# Editing a nanobody against a STAS/SEC14 protein

The target is a STAS/SEC14 domain-containing protein from Chloroflexota.

Target sequence: MKPITLTDNEYIVVEYLPDRKCIRHEIRKPIGGQVLRDALNSGTEALKKYGACKWISDDRKNGELSAEDREWGFNDWNRRTIEAGWKYWALVVPEAIIAAGSMIPTINMLYELGLRVMVFSTAEEAFAWLEKMQA

Starting nanobody, numbered sequentially rather than by an antibody scheme: QVQLQESGGGLVQAGGSLRLSCAASGSGVSSAPLGWYRQAPGKEREFVAAIRWNGITGYRDSVKGRFTISRDNAKNTVYLQMNSLKPEDTAVYYCAAAIVAAVRLKTYWGQGTQVTVSS

Co-folded model of the target and the binder:
């Protein structure tokens, strides 16, 4: 089945992938503010609508988030998306971020709290991991 | 920025209790998962317990039933009640905040508080 486009602009594409029952986004260049919020909200609404629990984030081309965007992410978007059924998060980031290993403690904490997160340097590996996860 | 300050460590004999506290401040902490890690000499830092804003908790298997994590959202403070302490619980205990922003993960750490359990 064809991907369902939820958001598509110069900063980000967000899609629902029916064959994988997965939300996918890909950041094209540094994003923030209302453009970021509208995009992520479209994915959350689709996750709820289609009963999905998987999300792949291709973050390789993003910059640092502002304090305001981080606060919105914690206080609003993360809560609503987890409540909507989010269980598995595949993050695709630059290899330098992976090599630093600084995300491992957070990944482990989130695992114990019911959100399974894994970090990858390629989208192919991220999709392969998600295929092994039960809905 | 996020700041985490632990307190409540000390020396206690086996079977005893301690209550650790961590005051968290900064952008995003009110909804962030908060938790505790520990590190004994010569060992890797290991997960102990965590709690979400909505009260959902997680524990390392070896501490289940002995340790209880709680949080006071009004004070942005997380507590670890440690009962039935054993010598193998001896470690520096670190408070941690898992910042799960939109498209990024980041861990913030406290300075640590020493817990020593004598046999």
């Amino acid at each position: 089945m064809k991907p369902i486009t939820l958001t598509d602009n110069e900063y980000i594409v967000v899609e629902y992938l029916p064959d994988r029952k997965c939300i996918r986004h890909e950041i094209r260049k540094p994003i923030g503010g209302q453009v970021l919020r509208d995009a992520l909200n479209s994915g959350t609404e689709a996750l709820k609508k289609y009963g999905a629990c998987k999300w792949i984030s291709d973050d390789r081309k993003n910059g640092e988030l502002s304090a305001e965007d981080r606060e919105w992410g914690f206080n609003d978007w993360n809560r609503r998306t987890i409540e909507a059924g989010w269980k598995y998060w595949a993050l695709v980031v630059p290899e330098a971020i992976i090599a630093a290993g600084s995300m491992i403690p957070t990944i482990n904490m989130l695992y114990e709290l019911g959100l399974r997160v894994m970090v990858f340097s390629t989208a192919e590996e991220a999709f392969a991991w998600l295929e092994k996860m039960q809905a | 920025q996020v700041q985490l300050q632990e307190s409540g460590g000390g020396l206690v004999q086996a079977g005893g209790s301690l209550r650790l506290s961590c005051a968290a401040s900064g952008s995003g902490v009110s909804s962030a998962p908060l938790g505790w890690y520990r590190q004994a000499p010569g060992k890797e830092r290991e997960f102990v317990a965590a709690i979400r804003w909505n009260g959902i908790t997680g524990y390392r298997d070896s501490v289940k039933g002995r340790f209880t994590i709680s949080r006071d959202n009004a004070k942005n403070t997380v507590y670890l009640q440690m009962n039935s302490l054993k010598p193998e619980d001896t470690a520096v205990y670190y408070c941690a905040a898992a910042i799960v922003a939109a498209v990024r993960l980041k861990t913030y750490w406290g300075q640590g508080t020493q817990v020593t359990v004598s046999s």

The structures here are computed, so every effect on binding is a prediction rather than a measurement.

## P33T

In the binder's CDR1, P33 rests against target L113. Threonine sends computed binding far down, leaving no reliable pose. Proline may supply both a nonpolar contact and useful loop stiffness. The start remains the running best.

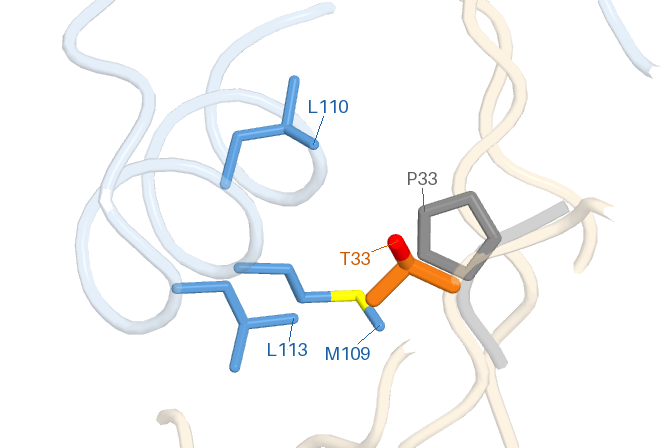
P33T near target M109, L110 and L113, with the old side chain gray, the new one orange and target residues blue. These views use one predicted model apiece and draw its polar contacts as dashes; only those that persist from model to model count as bonds in the text.

## A50M and W53T

In CDR2, A50 sits against target M109 and L113, and W53 against target R79. The modelled interaction gets much weaker, and the mutant cannot be placed with confidence. Methionine may crowd a tight spot, or threonine may miss tryptophan's broad contact.

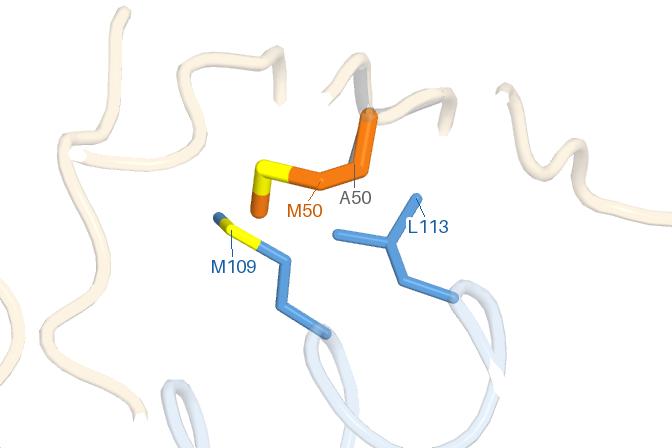
A50M, overlaid on the earlier pose, beside target M109 and L113.

## S30F and A102D

S30 in CDR1 grazes target N75, while A102 in CDR3 lies near target L40, L65, W77 and W89. This pair is predicted to be very harmful, with no dependable pose. Burying a charge among nonpolar residues could be costly, though S30F may share the blame.

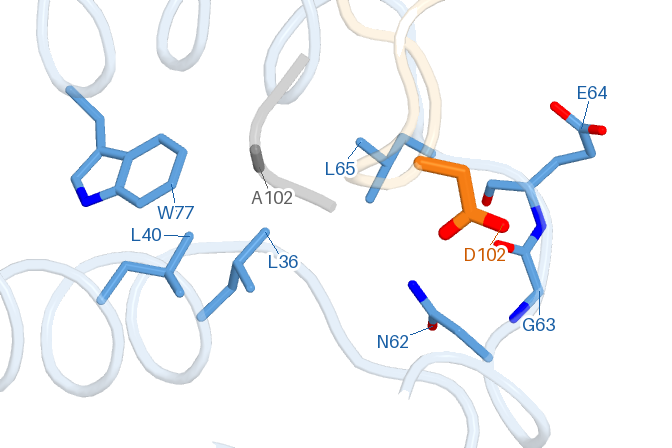
A102D, overlaid on the earlier pose, among target L36, L40, L65 and W77.

## V103G and K106Y

In CDR3, V103 contacts target I27, D59 and L65, and K106 only brushes target T106. Computed binding goes up, and this mutant becomes the running best.

The backbone of G103 hydrogen-bonds to target D59. Y106 lies against target L65 and R70, hydrogen-bonding to target E64, the L65 backbone and, through its own backbone, target T106. Glycine may let the loop settle while tyrosine adds a ring with a polar tip, but their contributions cannot be separated.

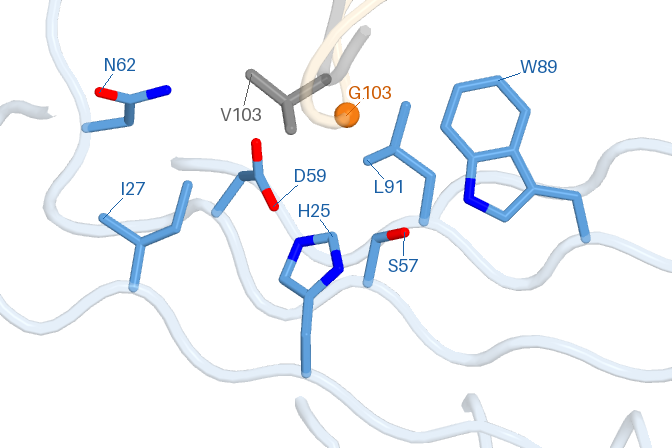
V103G near target I27, D59 and N62.

## W53F and T107Q

In the running best, CDR2's W53 touches target R79 and I82 and hydrogen-bonds to target E83. CDR3's T107 hydrogen-bonds to target T106. With both replaced, the modelled interaction gets weaker.

Q107 keeps its bond and adds contacts with target P105 and T106, but F53 has no lasting partner. Phenylalanine lacks tryptophan's ring NH, and losing that anchor may outweigh the additions.

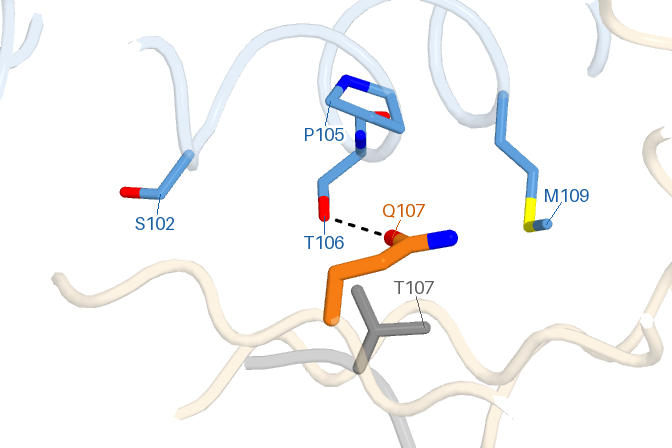
T107Q beside target P105 and T106.

## V29A and R104Y

V29 in CDR1 leans on target F74. R104 in CDR3 touches target L65 and hydrogen-bonds to the backbone of target D59 and N62. Computed binding drops.

A29 scarcely reaches its partner. Y104 contacts target L65 and R70 without making arginine's backbone bonds, and binder Y106 loses hydrogen bonds too. Either edit could be responsible.

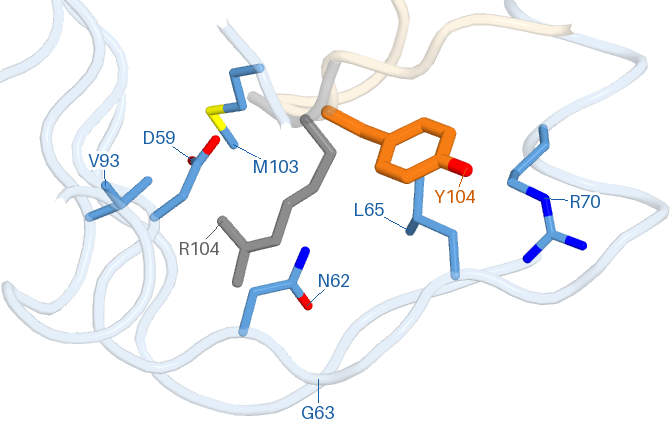
R104Y near target D59, N62, L65 and R70.

## R104G and L105M

Next to R104 and its bonds to the target backbone, CDR3's L105 nestles among target W89, M103, T106 and I107. Changing both is predicted to be very harmful, and the pose becomes uncertain. Glycine removes arginine's hydrogen-bond donors, while methionine may fit less snugly than branched leucine.

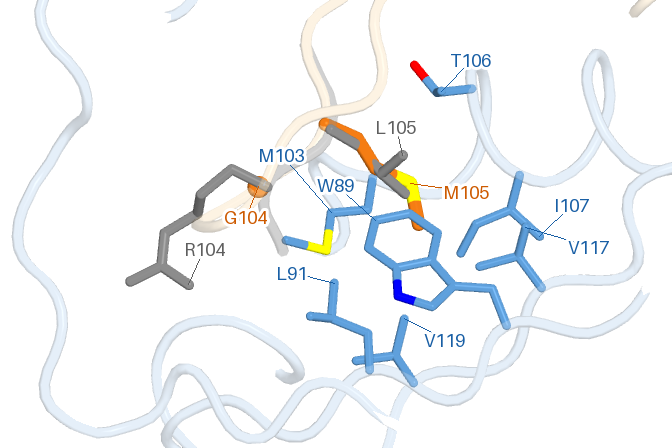
L105M and R104G with target W89, L91, M103 and I107.

## A50Y and T107H

These edits alter CDR2's A50, against target M109 and L113, and CDR3's T107, bonded to target T106. Computed binding falls steeply, and no trustworthy pose emerges. Either ring may be too large for its site.

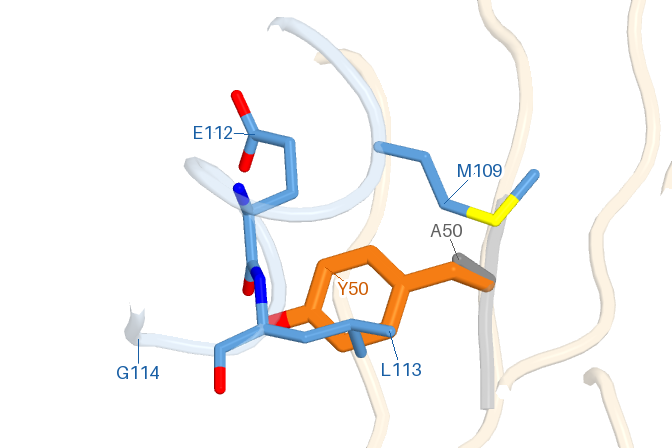
A50Y, overlaid on the earlier pose, beside target M109, E112 and L113.

## A50I and R104N

A50, facing target M109 and L113, gains a branched side chain, while R104, reaching the backbone of target D59 and N62, gets a shorter one. The modelled interaction is far weaker, with no settled pose. Every bulkier residue tried at binder position 50 accompanies a large drop, suggesting limited room, although none is tested alone.

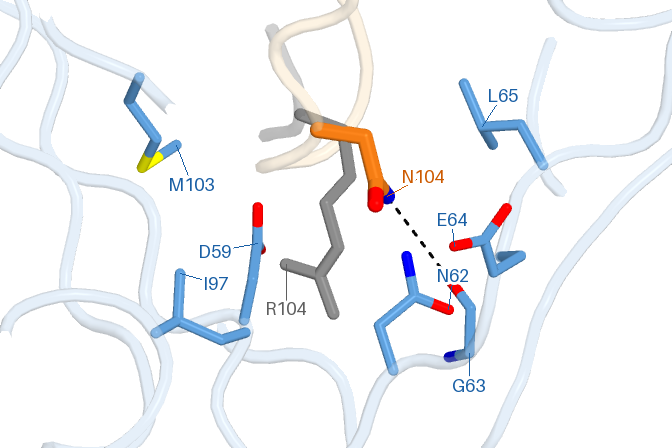
R104N near target D59, N62 and L65.

## V29A and R104G

This mutant trims both V29, which touches target F74, and R104, which bonds to the target backbone. Computed binding goes down.

A29 only skims target F74, and G104 only skims target W89, so lost contacts are a plausible cause. The drop is smaller than with R104G and L105M, hinting that L105M carries its own cost.

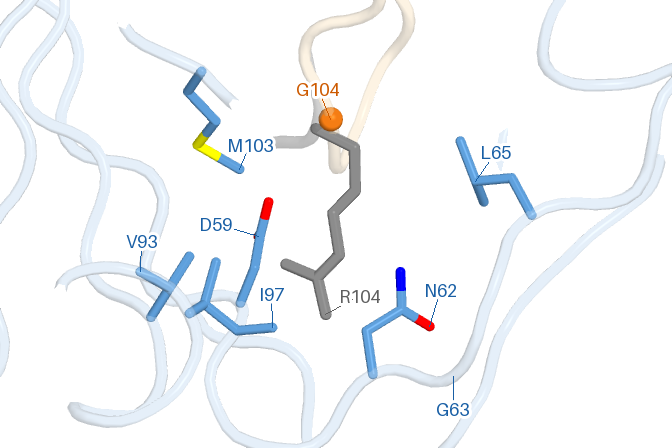
R104G near target D59, N62, G63 and L65.

## W53Y and G58L

Within CDR2, W53 engages target R79, I82 and E83, and G58 lies at the edge of target E112 and L113. The pair is predicted to be strongly harmful, leaving the pose unresolved. Tyrosine may not reproduce tryptophan's bonding geometry, or leucine may not fit where glycine does.

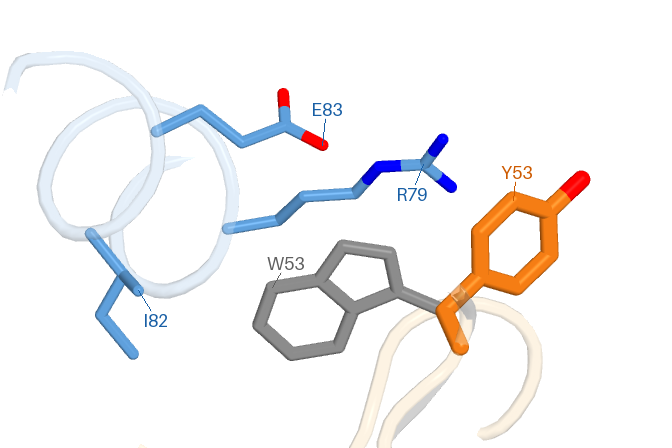
W53Y, overlaid on the earlier pose, beside target R79, I82 and E83.

## R52M and A98Q

R52 in CDR2 touches target L113 and hydrogen-bonds to its backbone. A98 in CDR3 lightly contacts target residues including T106, M109 and L110. Computed binding plunges, with no convincing placement. Methionine's side chain cannot donate that bond, and glutamine may be too large and polar for its surroundings.

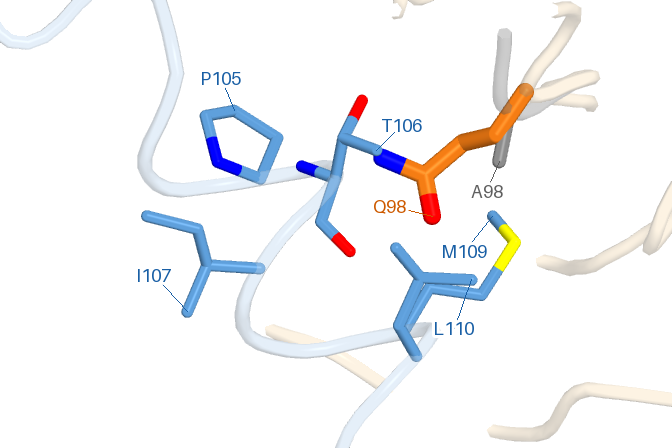
A98Q, overlaid on the earlier pose, near target T106, M109 and L110.

## I51P and Y108V

CDR2's I51 makes only glancing contact with target L113, as does CDR3's Y108 with target R70. The modelled interaction gets much weaker, and the pose is unreliable. These contacts do not explain the loss, but proline could distort the backbone supporting CDR2.

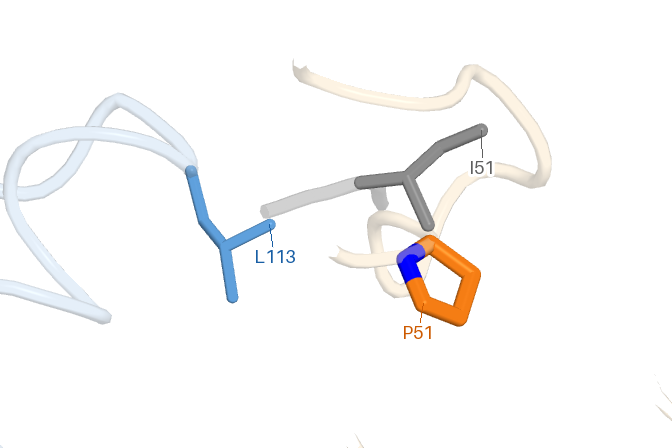
I51P near target L113.

## A97D

At the base of CDR3, A97 touches target F74. Aspartate here is predicted to be harmful. D97 keeps the contact, but binder V29 and A32 lose theirs with the same ring, suggesting that the charge unsettles a nonpolar cluster.

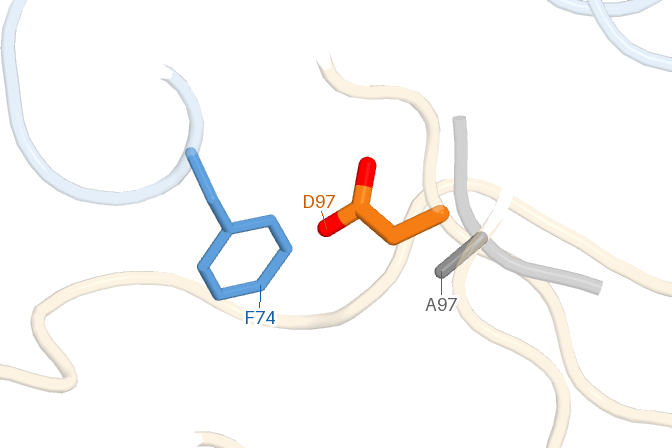
A97D beside target F74.

## G28Y and L34E

In CDR1, the backbone of G28 hydrogen-bonds to target N75, and L34 hardly reaches target M109. Computed binding is essentially unchanged, and neither edit is kept. Y28 trades the bond for contact with target F74, perhaps an even exchange, while E34 remains peripheral.

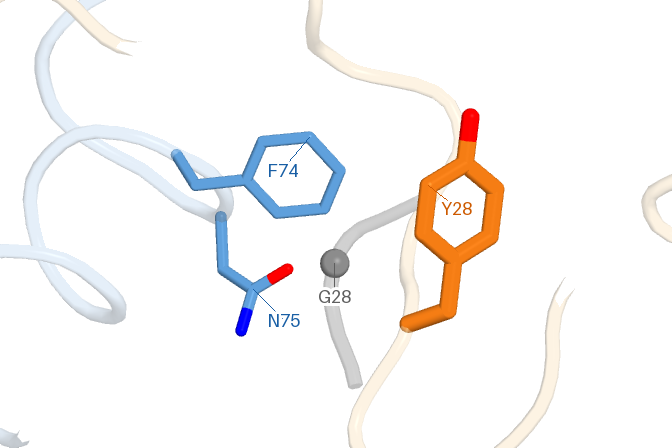
G28Y beside target F74 and N75.

## I56L

I56 in CDR2 just grazes target L113. With leucine, the modelled interaction gets stronger, and the edit joins V103G and K106Y in the running best. L56 now packs against that target leucine. Since the side chain is no larger, its different branching probably improves the fit.

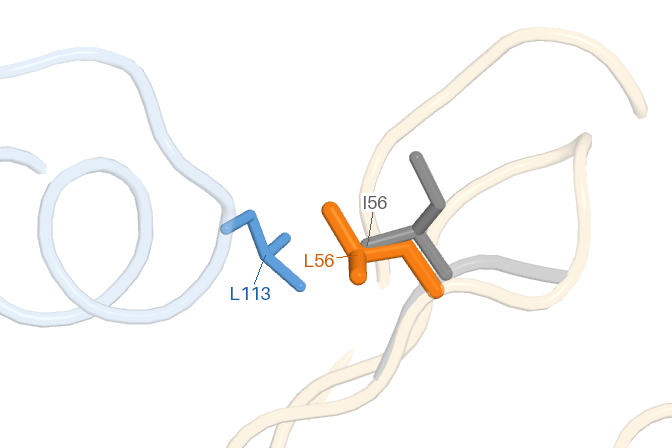
I56L beside target L113.

## Y59H and V100F

Y59 in CDR2 brushes target E112. V100 in CDR3 touches target W86 and W89, with a backbone hydrogen bond to target N78. Computed binding rises sharply, and both edits enter the running best.

F100 retains those contacts and also presses against target N78, I82, L110 and L115, while H59 stays marginal. Better filling of a hydrophobic pocket is the likely explanation, though neither edit is tested alone.

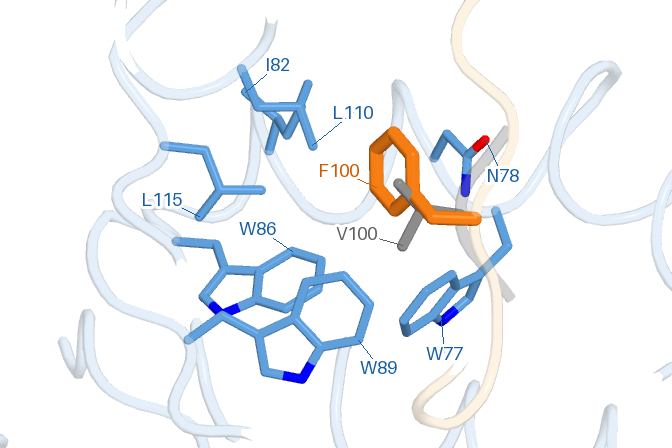
V100F among target N78, I82, W86, W89, L110 and L115.

## A102V

CDR3's A102 sits loosely among target residues including L36, L40, N62 and L65. Valine is predicted to be harmful.

V102 packs against target L36, L40 and L65, but binder R104 loses its bonds to the backbone of target N62 and G63. The added bulk may shift the loop, costing more than the packing earns.

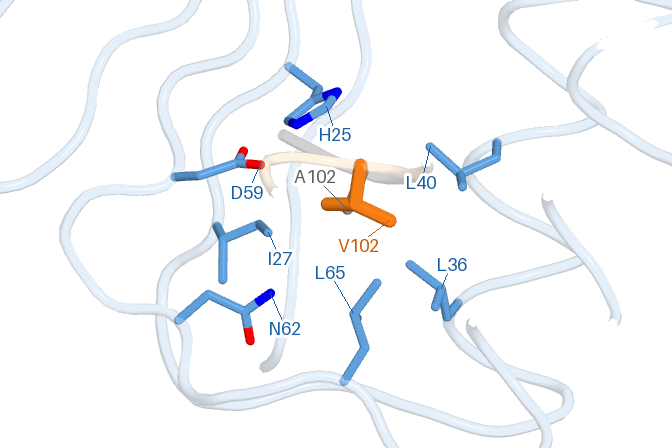
A102V among target L36, L40, N62 and L65.

## What the predictions favor

The best design overall carries I56L, Y59H, V100F, V103G and K106Y, and its computed binding is far stronger than the start's.

Final sequence: QVQLQESGGGLVQAGGSLRLSCAASGSGVSSAPLGWYRQAPGKEREFVAAIRWNGLTGHRDSVKGRFTISRDNAKNTVYLQMNSLKPEDTAVYYCAAAIFAAGRLYTYWGQGTQVTVSS

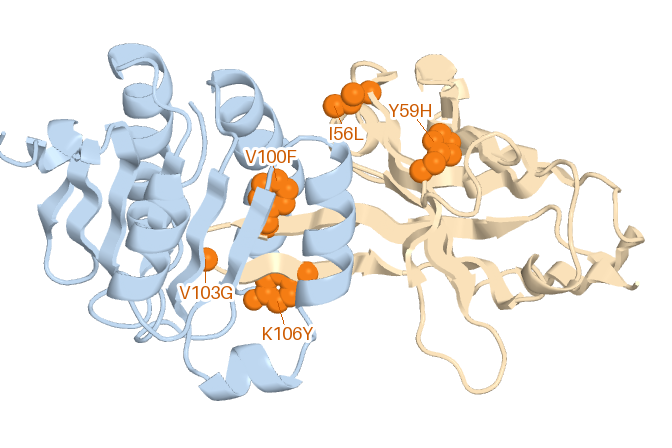
The final complex, with the target pale blue, the binder pale orange and side chains that differ from the start as orange spheres.

The predictions favor a CDR3 that combines hydrophobic anchors with polar contacts. That means an aromatic ring at binder position 100, beside target W86 and W89, and leucine at 105, against target L91 and I107. Binder R104 and Y106 hydrogen-bond to the target loop from N62 to L65, with small residues at binder positions 102 and 103 apparently leaving room.

Elsewhere, the patch around target M109 and L113 suits the binder's small A50, hydrogen-bonding R52 and nonpolar L56. Binder W53 offers both a broad ring and a donor for target E83, and proline is favored over threonine at binder position 33.

The models argue against a negative charge at binder position 97 and extra bulk at 102. Less certainly, because the edits come in pairs, they also argue against enlarging the binder's A50 or A98, placing proline at 51, or replacing its W53, R104 or L105.